An aspartate on a helix of the target sits at one side of this site, with lysine, arginine and serine side chains of a nanobody gathered around it. The rest of the site is mostly strands and their adjoining loops. The target is an FAD-dependent monooxygenase from Actinomycetes, possibly just one domain of it. All structures and outcomes here come from computation, and none has been measured experimentally.

Target sequence: MHAVVVGGGIGGLGAAAGLHRVGWTVTVLEQATEFGDVGAGISLWPNALRCLDELGVDLGAHLAPQHEGGFQDRRGRRVTRYDAAAFARIHGRPLGAIHRRDLIDALRAAVPADSLRTNAEVTEVREDGLVRFTGGELRA

Starting nanobody: QVQLVESGGGLVQVGGSLRLSCVVSGSVPNFYKMGWYRQAPGKRREMVADIFRGGVTEYAGSVKGRFTISRDNAKKTSYLQMNNVKPEDTGVYYCRLSARNEYWGQGTQVTVSS

A model of the two together, with the target as the first chain:
């Protein structure tokens, strides 16, 4: 079975990695010239970390436990305080902090390089299995 | 050891047809895809066509509608049917097999003449 994934962000690469893990071949079409860009840090919740573990995605030294944080209302008042120790007691582990670029790189490593296309904007998708994109086309 | 051997290259007139073959020797169980790449003098090697394990094919925009990739699993052979060839199709054509490792053939020359 083959899947065409439109978009090479975290969601698209995650889907591609999952499909590949269960024996599908995949093509990821990203319109940008490269996957991801330098971005802010991301807080990964325990369920996301479990999903990454199930996908076989190793974040390695790039993942650090998040020790502090909180949520604020629209007036800037702290609504909740992130207590890493209490959170870990409830959920089994703390929030994990990682740079967006490092997460993208780890997800890309879980997808065969031959499945990834940049500069590939989808222009036509047909029910007969034709997918046309900048620079090429796929047929079922 | 795994080897890929291309054949079928040669001289072909503009608008003509040529069929390239790539035979895989050795064992590569559960390969991911096979494909054809080409390199014109002074240019980078570029993808021409791929066929995935499940039979889905992919083509470069420059050859869509003119070239067809196919595979014969019993003969462990990939084919590239080149129709309505153009001068820009001139180059060395390489067979590629992608699995846990990547394997390349030695290449076969295709020359399109007027």
């Amino acid at each position: 079975m083959h899947a065409v994934v439109v978009g090479g962000g975290i969601g698209g690469l995650g889907a591609a990695a999952g499909l590949h893990r269960v024996g599908w071949t995949v093509t990821v079409l990203e319109q940008a010239t490269e996957f991801g860009d330098v971005g802010a840090g991301i807080s990964l919740w325990p369920n996301a970390l479990r999903c990454l573990d199930e996908l076989g995605v190793d974040l390695g030294a790039h993942l650090a436990p998040q020790h502090e944080g909180g949520f604020q209302d629209r007036r800037g008042r702290r609504v909740t305080r992130y207590d890493a120790a209490a959170f870990a007691r409830i959920h089994g582990r703390p929030l994990g902090a990682i740079h967006r670029r490092d997460l993208i790189d780890a997800l890309r490593a879980a997808v065969p390089a031959d499945s990834l296309r940049t500069n590939a904007e989808v222009t036509e998708v047909r029910e007969d299995g034709l997918v046309r994109f900048t620079g090429g086309e796929l047929r079922a | 050891q795994v080897q890929l051997v291309e054949s079928g290259g040669g001289l072909v007139q503009v608008g003509g047809s040529l069929r390239l073959s790539c035979v895989v020797s050795g064992s590569v169980p559960n390969f991911y895809k096979m494909g054809w790449y080409r390199q014109a003098p002074g240019k980078r090697r570029e993808m021409v066509a791929d066929i995935f394990r499940g039979g889905v094919t992919e083509y470069a925009g420059s050859v869509k509608g003119r070239f067809t990739i196919s595979r014969d699993n019993a003969k462990k052979t990939s084919y590239l049917q080149m129709n309505n060839v153009k001068p820009e199709d001139t180059g060395v054509y390489y067979c590629r097999l992608s699995a846990r490792n990547e394997y390349w053939g030695q290449g076969t020359q295709v020359t399109v003449s007027s």

Numbering is sequential along each chain and follows no antibody scheme. The nanobody's CDR1 and CDR3 meet that aspartate, the target's Asp114, while CDR2 and the framework after it run backbone to backbone along the target from Gly135 to Arg139. Each candidate is made from the reference, the best design so far, and compared with it.

The first candidate is F52W, in CDR2, where the binder's Phe52 rests against the target's His2 and Thr25. It ranks far worse than the reference, and no reliable bound arrangement emerges. The larger indole may not fit where the phenyl ring lies.

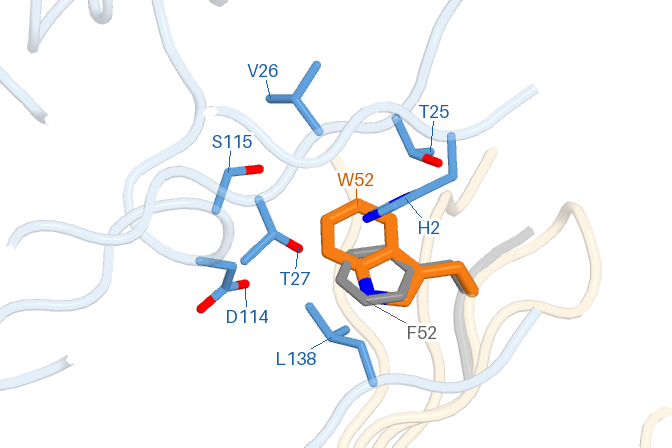
F52W overlaid on the reference pose, with the old side chain gray, the new one orange, and target residues including His2 and Thr25 blue. In every panel, a dashed line is a polar contact in that particular model; the discussion ignores those that don't recur across predictions.

Y32I changes a CDR1 tyrosine that lies against the target's Thr25 and Pro112 and hydrogen-bonds to Ser115 and the backbone of Val26. This candidate is predicted to bind far worse and cannot be placed with confidence. Isoleucine is hydrophobic, but probably cannot stand in for a flat ring tipped with a hydroxyl.

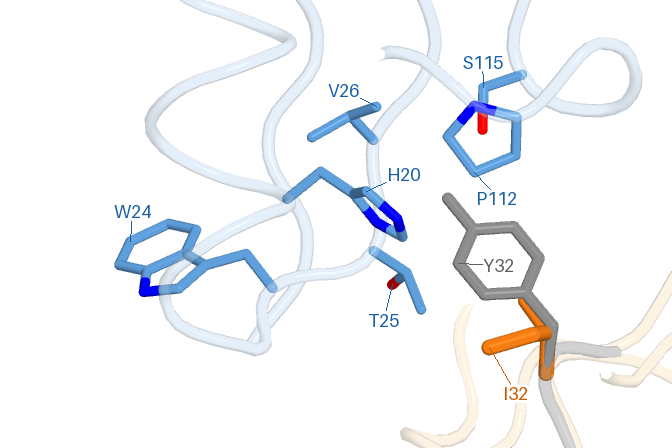
Y32I on the reference pose, among the target's Thr25, Val26, Pro112 and Ser115.

Y32G removes the same side chain from its place between the target's Thr25 and Pro112. The mutation is predicted to weaken binding greatly, leaving no dependable model of the complex. Glycine presumably leaves the space empty and may also loosen the loop.

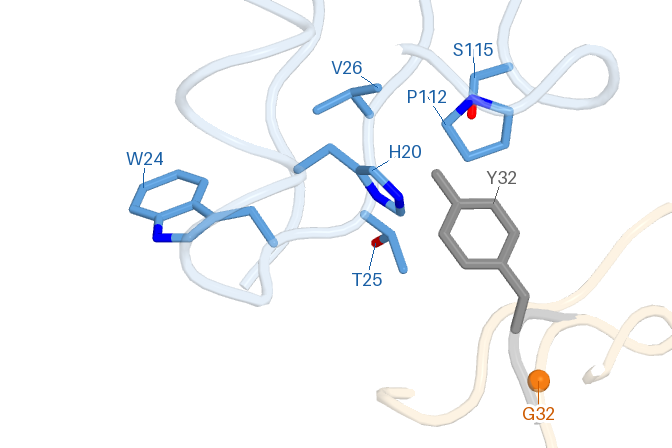
Y32G superimposed on the reference, near the target's Thr25, Val26 and Pro112.

In CDR3, R96L replaces the arginine that forms a salt bridge with the target's Asp114. It ranks far worse, with no convincing docked position. The likely cause is that leucine offers the carboxylate neither a positive charge nor a side-chain hydrogen bond.

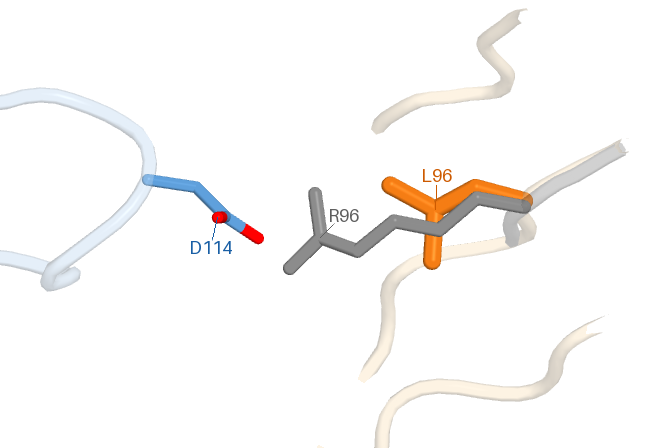
R96L on the reference pose, opposite the target's Asp114.

V56T puts a hydroxyl in place of a methyl on the CDR2 valine that touches the target's His2. The candidate is predicted to bind far worse, and its placement is uncertain. Because threonine and valine are nearly the same shape, polarity is the more plausible culprit.

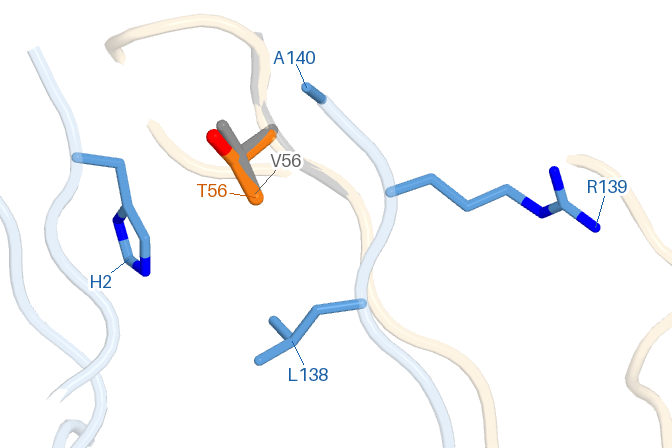
V56T overlaid on the reference, with the target's His2, Leu138, Arg139 and Ala140.

V56N brings an amide to that same contact with the target's His2. It too ranks far worse and yields no trustworthy complex. Taken with threonine, this suggests that the position needs a nonpolar side chain.

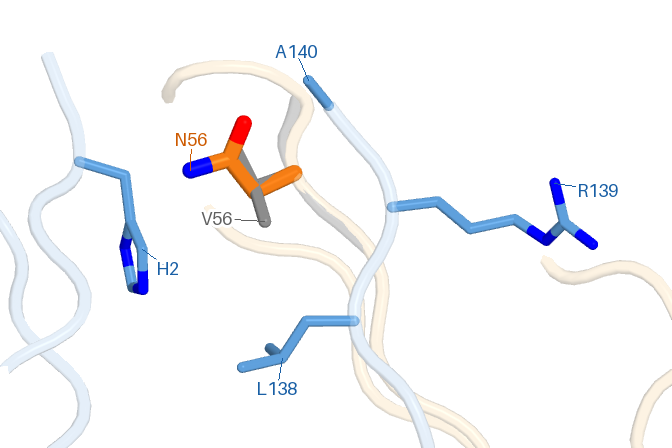
V56N on the reference pose, beside the target's His2 and Leu138.

Y32S puts a short, hydroxyl-bearing side chain where the binder's tyrosine bonds to the target's Val26 and Ser115. This is predicted to weaken binding sharply, and no clear binding mode remains. Serine's hydroxyl probably sits too close to its own backbone to reach those partners, and the ring's packing is gone.

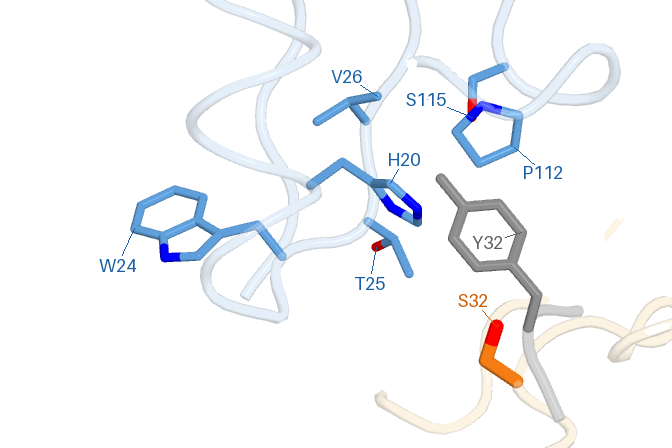
Y32S laid over the reference, with the target's Val26, Pro112 and Ser115.

With F52H, an imidazole replaces the binder's phenyl ring against the target's His2 and Thr25. The candidate ranks far worse and has no well-defined position on the target. Since a larger ring and a smaller, more polar one both lose, the patch seems to suit phenylalanine's particular size and nonpolar face.

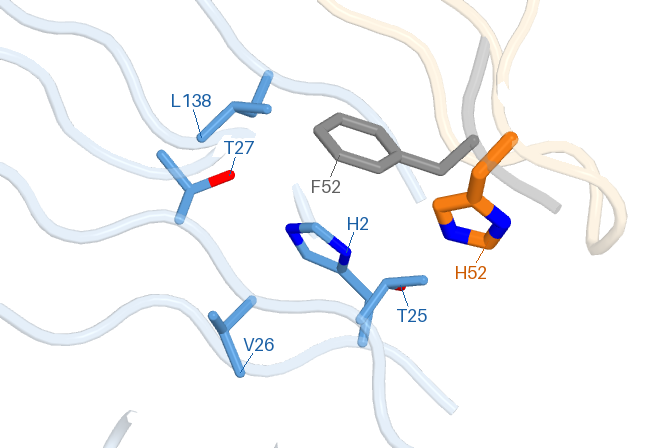
F52H on the reference pose, facing the target's His2, Thr25 and Thr27.

D50E lengthens a CDR2 aspartate that only grazes the target's Arg117. It is predicted to bind far worse, without a credible bound structure. So faint a contact does not explain so large a loss.

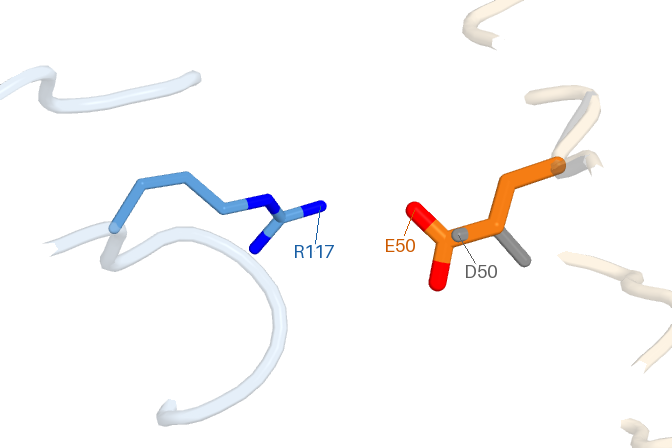
D50E superimposed on the reference, near the target's Arg117.

Y32E introduces a carboxylate where the binder's tyrosine ring meets the target's Thr25 and Pro112. The result ranks far worse, and its contacts cannot be read reliably. Glutamate can accept hydrogen bonds, but it lacks the ring, and partly burying its charge is probably costly.

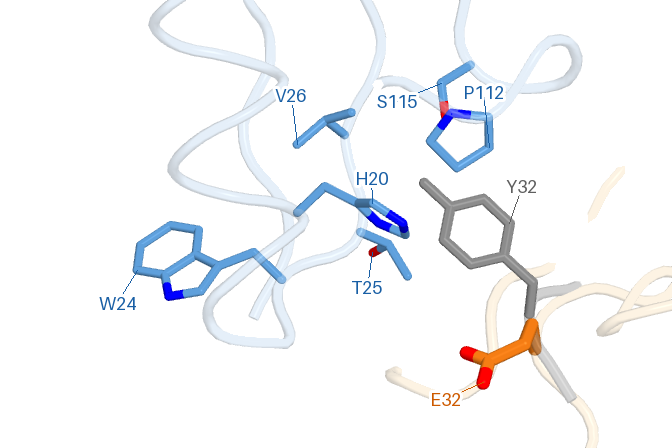
Y32E on the reference pose, among the target's Thr25, Val26, Pro112 and Ser115.

T57Y alters a CDR2 residue whose backbone hydrogen-bonds to the backbone of the target's Arg139. The mutation is predicted to weaken binding severely, and the complex is no longer modelled with confidence. A main-chain bond does not itself explain this, although a bulky ring might disturb the local pairing.

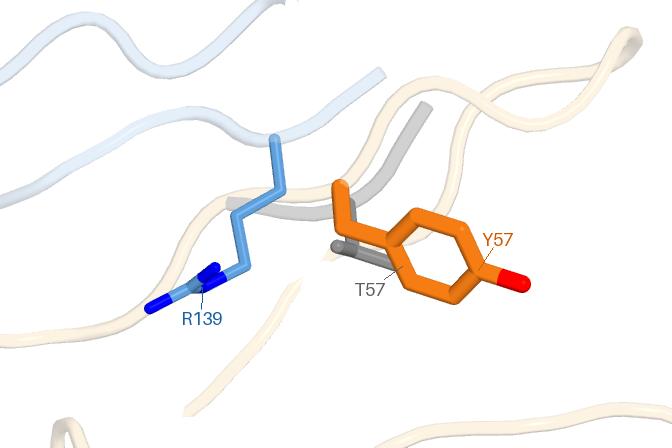
T57Y overlaid on the reference, alongside the target's Arg139.

Y32V substitutes a small branched side chain for the binder's tyrosine, which spans the target's Thr25, Val26, Pro112 and Ser115. It ranks far worse, again with no secure placement. Every replacement tried here points to the same inference, that the site needs ring, reach and hydroxyl together.

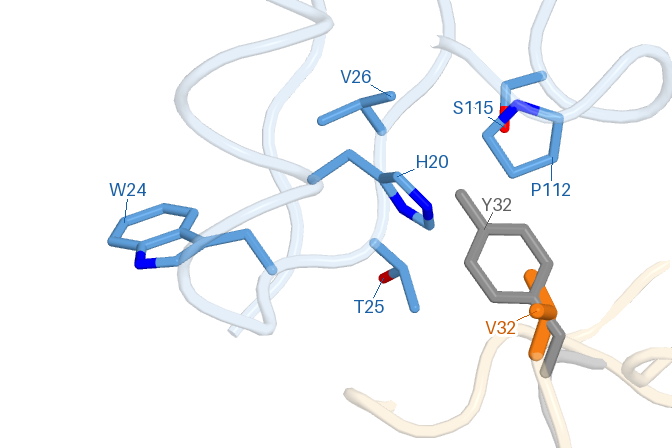
Y32V with the target's Thr25, Val26, Pro112 and Ser115.

P29S changes a CDR1 proline that makes no consistent contact with the target. This candidate is predicted to bind better and becomes the reference. Ser29 has no consistent contact either, so the interface does not account for the gain. One possibility is that releasing proline's backbone constraint helps the loop carrying Tyr32 and Lys33 to settle.

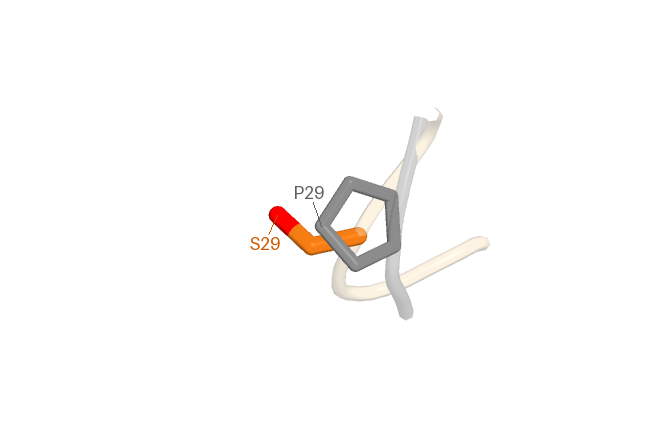
P29S, with no target residue near enough to be shown.

On that background, Y59N replaces a CDR2 tyrosine that leans on the target's Glu137 and Arg139 and pairs with Glu137 through the backbone. It ranks better, and the reference now carries P29S+Y59N. Asn59 keeps the backbone hydrogen bond and gives up the packing. The ring thus appears dispensable, though the contacts do not show why asparagine is preferred.

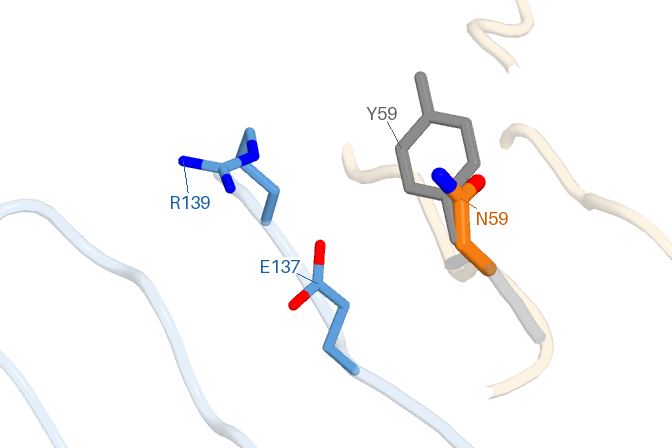
Y59N beside the target's Glu137 and Arg139.

T57M puts a long, flexible side chain on the binder residue that pairs with the backbone of the target's Arg139. It ranks about the same, so the reference keeps Thr57. Met57 preserves the backbone bond. Methionine may bend out of the way where a rigid tyrosine cannot, although the two are tested on different backgrounds.

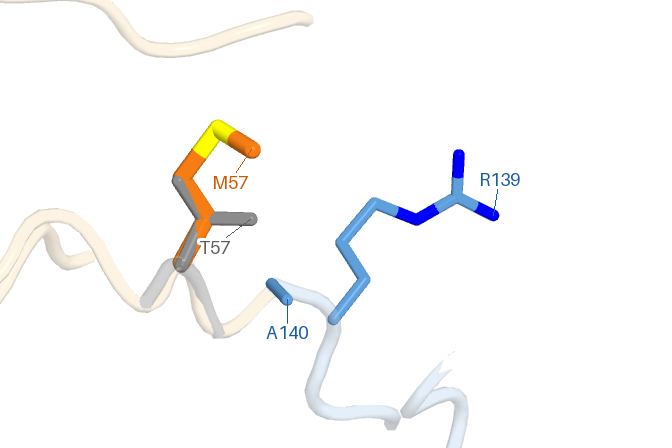
T57M next to the target's Arg139 and Ala140.

E58I exchanges a CDR2 glutamate that forms a salt bridge with the target's Arg117 and contacts Phe133 and Leu138. The mutation is predicted to strengthen binding and is carried into the reference. Ile58 lies against Arg117 and Leu138, without the salt bridge or the Phe133 contact, and the binder's Val56 now also reaches the target's Leu138 and Ala140. Nonpolar packing around Leu138 is plausibly worth more than the ion pair, whose partners must shed water to meet.

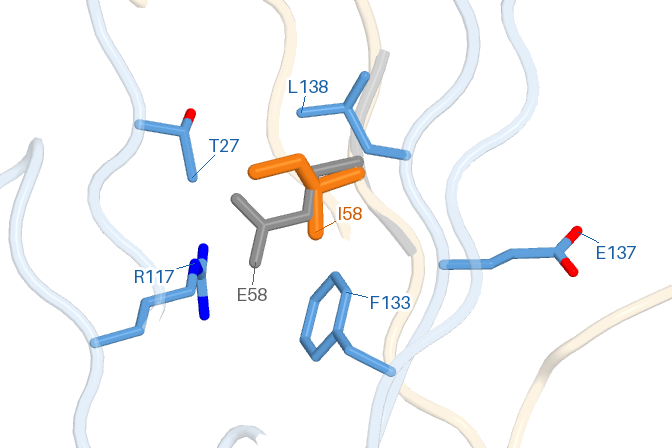
E58I among the target's Thr27, Arg117, Phe133 and Leu138.

K33H changes the CDR1 lysine that lies along the target's Asp114 and hydrogen-bonds to its backbone. The candidate is predicted to bind far worse, with no reliable bound geometry, and Lys33 stays. Histidine is shorter and mostly neutral, so it probably neither reaches that backbone nor complements the nearby acid.

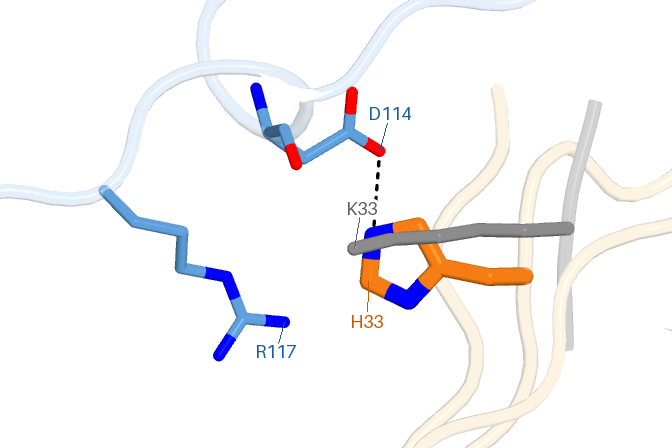
K33H near the target's Asp114 and Arg117.

In CDR3, S98Y replaces a serine that hydrogen-bonds to the target's Asp114. Predicted binding is essentially unchanged, and the reference keeps Ser98. Tyr98 loses the hydrogen bond but settles against the target's Pro112 and Asp114, so the new packing may roughly repay what is lost.

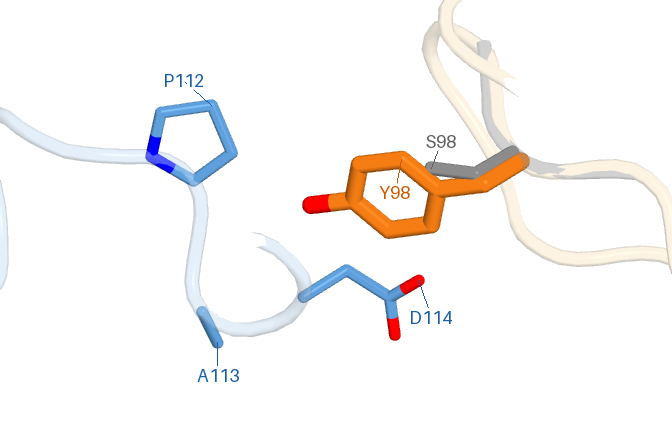
S98Y against the target's Pro112, Ala113 and Asp114.

The best design overall is P29S+E58I+Y59N. It ranks far better than the starting nanobody, and its interface is predicted with moderate confidence.

Final sequence: QVQLVESGGGLVQVGGSLRLSCVVSGSVSNFYKMGWYRQAPGKRREMVADIFRGGVTINAGSVKGRFTISRDNAKKTSYLQMNNVKPEDTGVYYCRLSARNEYWGQGTQVTVSS

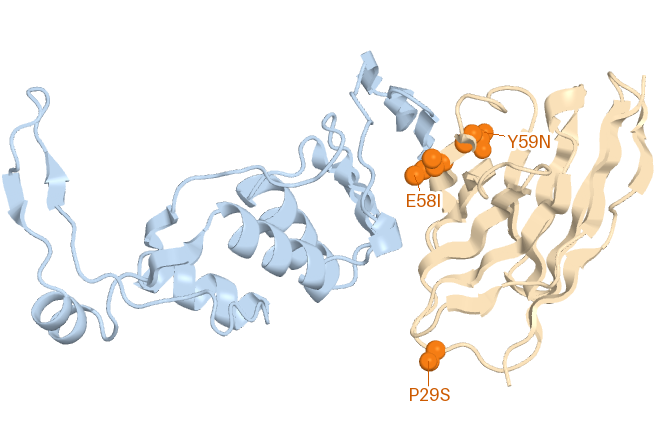
The whole final complex, with the target pale blue, the binder pale orange, and the side chains changed by P29S+E58I+Y59N as orange spheres.

The predictions favor a binder that keeps its aromatic anchors as they are. Tyr32 supplies a ring for the target's Thr25 and Pro112 and hydrogen bonds to Val26 and Ser115, and aliphatic, small or acidic replacements all rank far worse. Phe52 suits the target's His2 and Thr25, where neither tryptophan nor histidine will serve. Around the target's Asp114, the preference is for long, positive side chains at binder positions 33 and 96, while position 98 accepts either a hydrogen-bonding serine or a packing tyrosine.

Along the target's Glu137 to Arg139, the predictions favor backbone pairing through binder positions 57 and 59, with nonpolar Val56 and Ile58 covering the target's Leu138. Threonine or methionine fits at 57, and asparagine is preferred to tyrosine at 59. Salt bridges need judging individually, since the one to the target's Asp114 appears important while the one to Arg117 can be traded for packing. Outside the direct contacts, serine is favored over proline at binder position 29. The other changes to avoid in the binder are a polar side chain at 56, a bulky ring such as tyrosine at 57, and lengthening Asp50 to glutamate.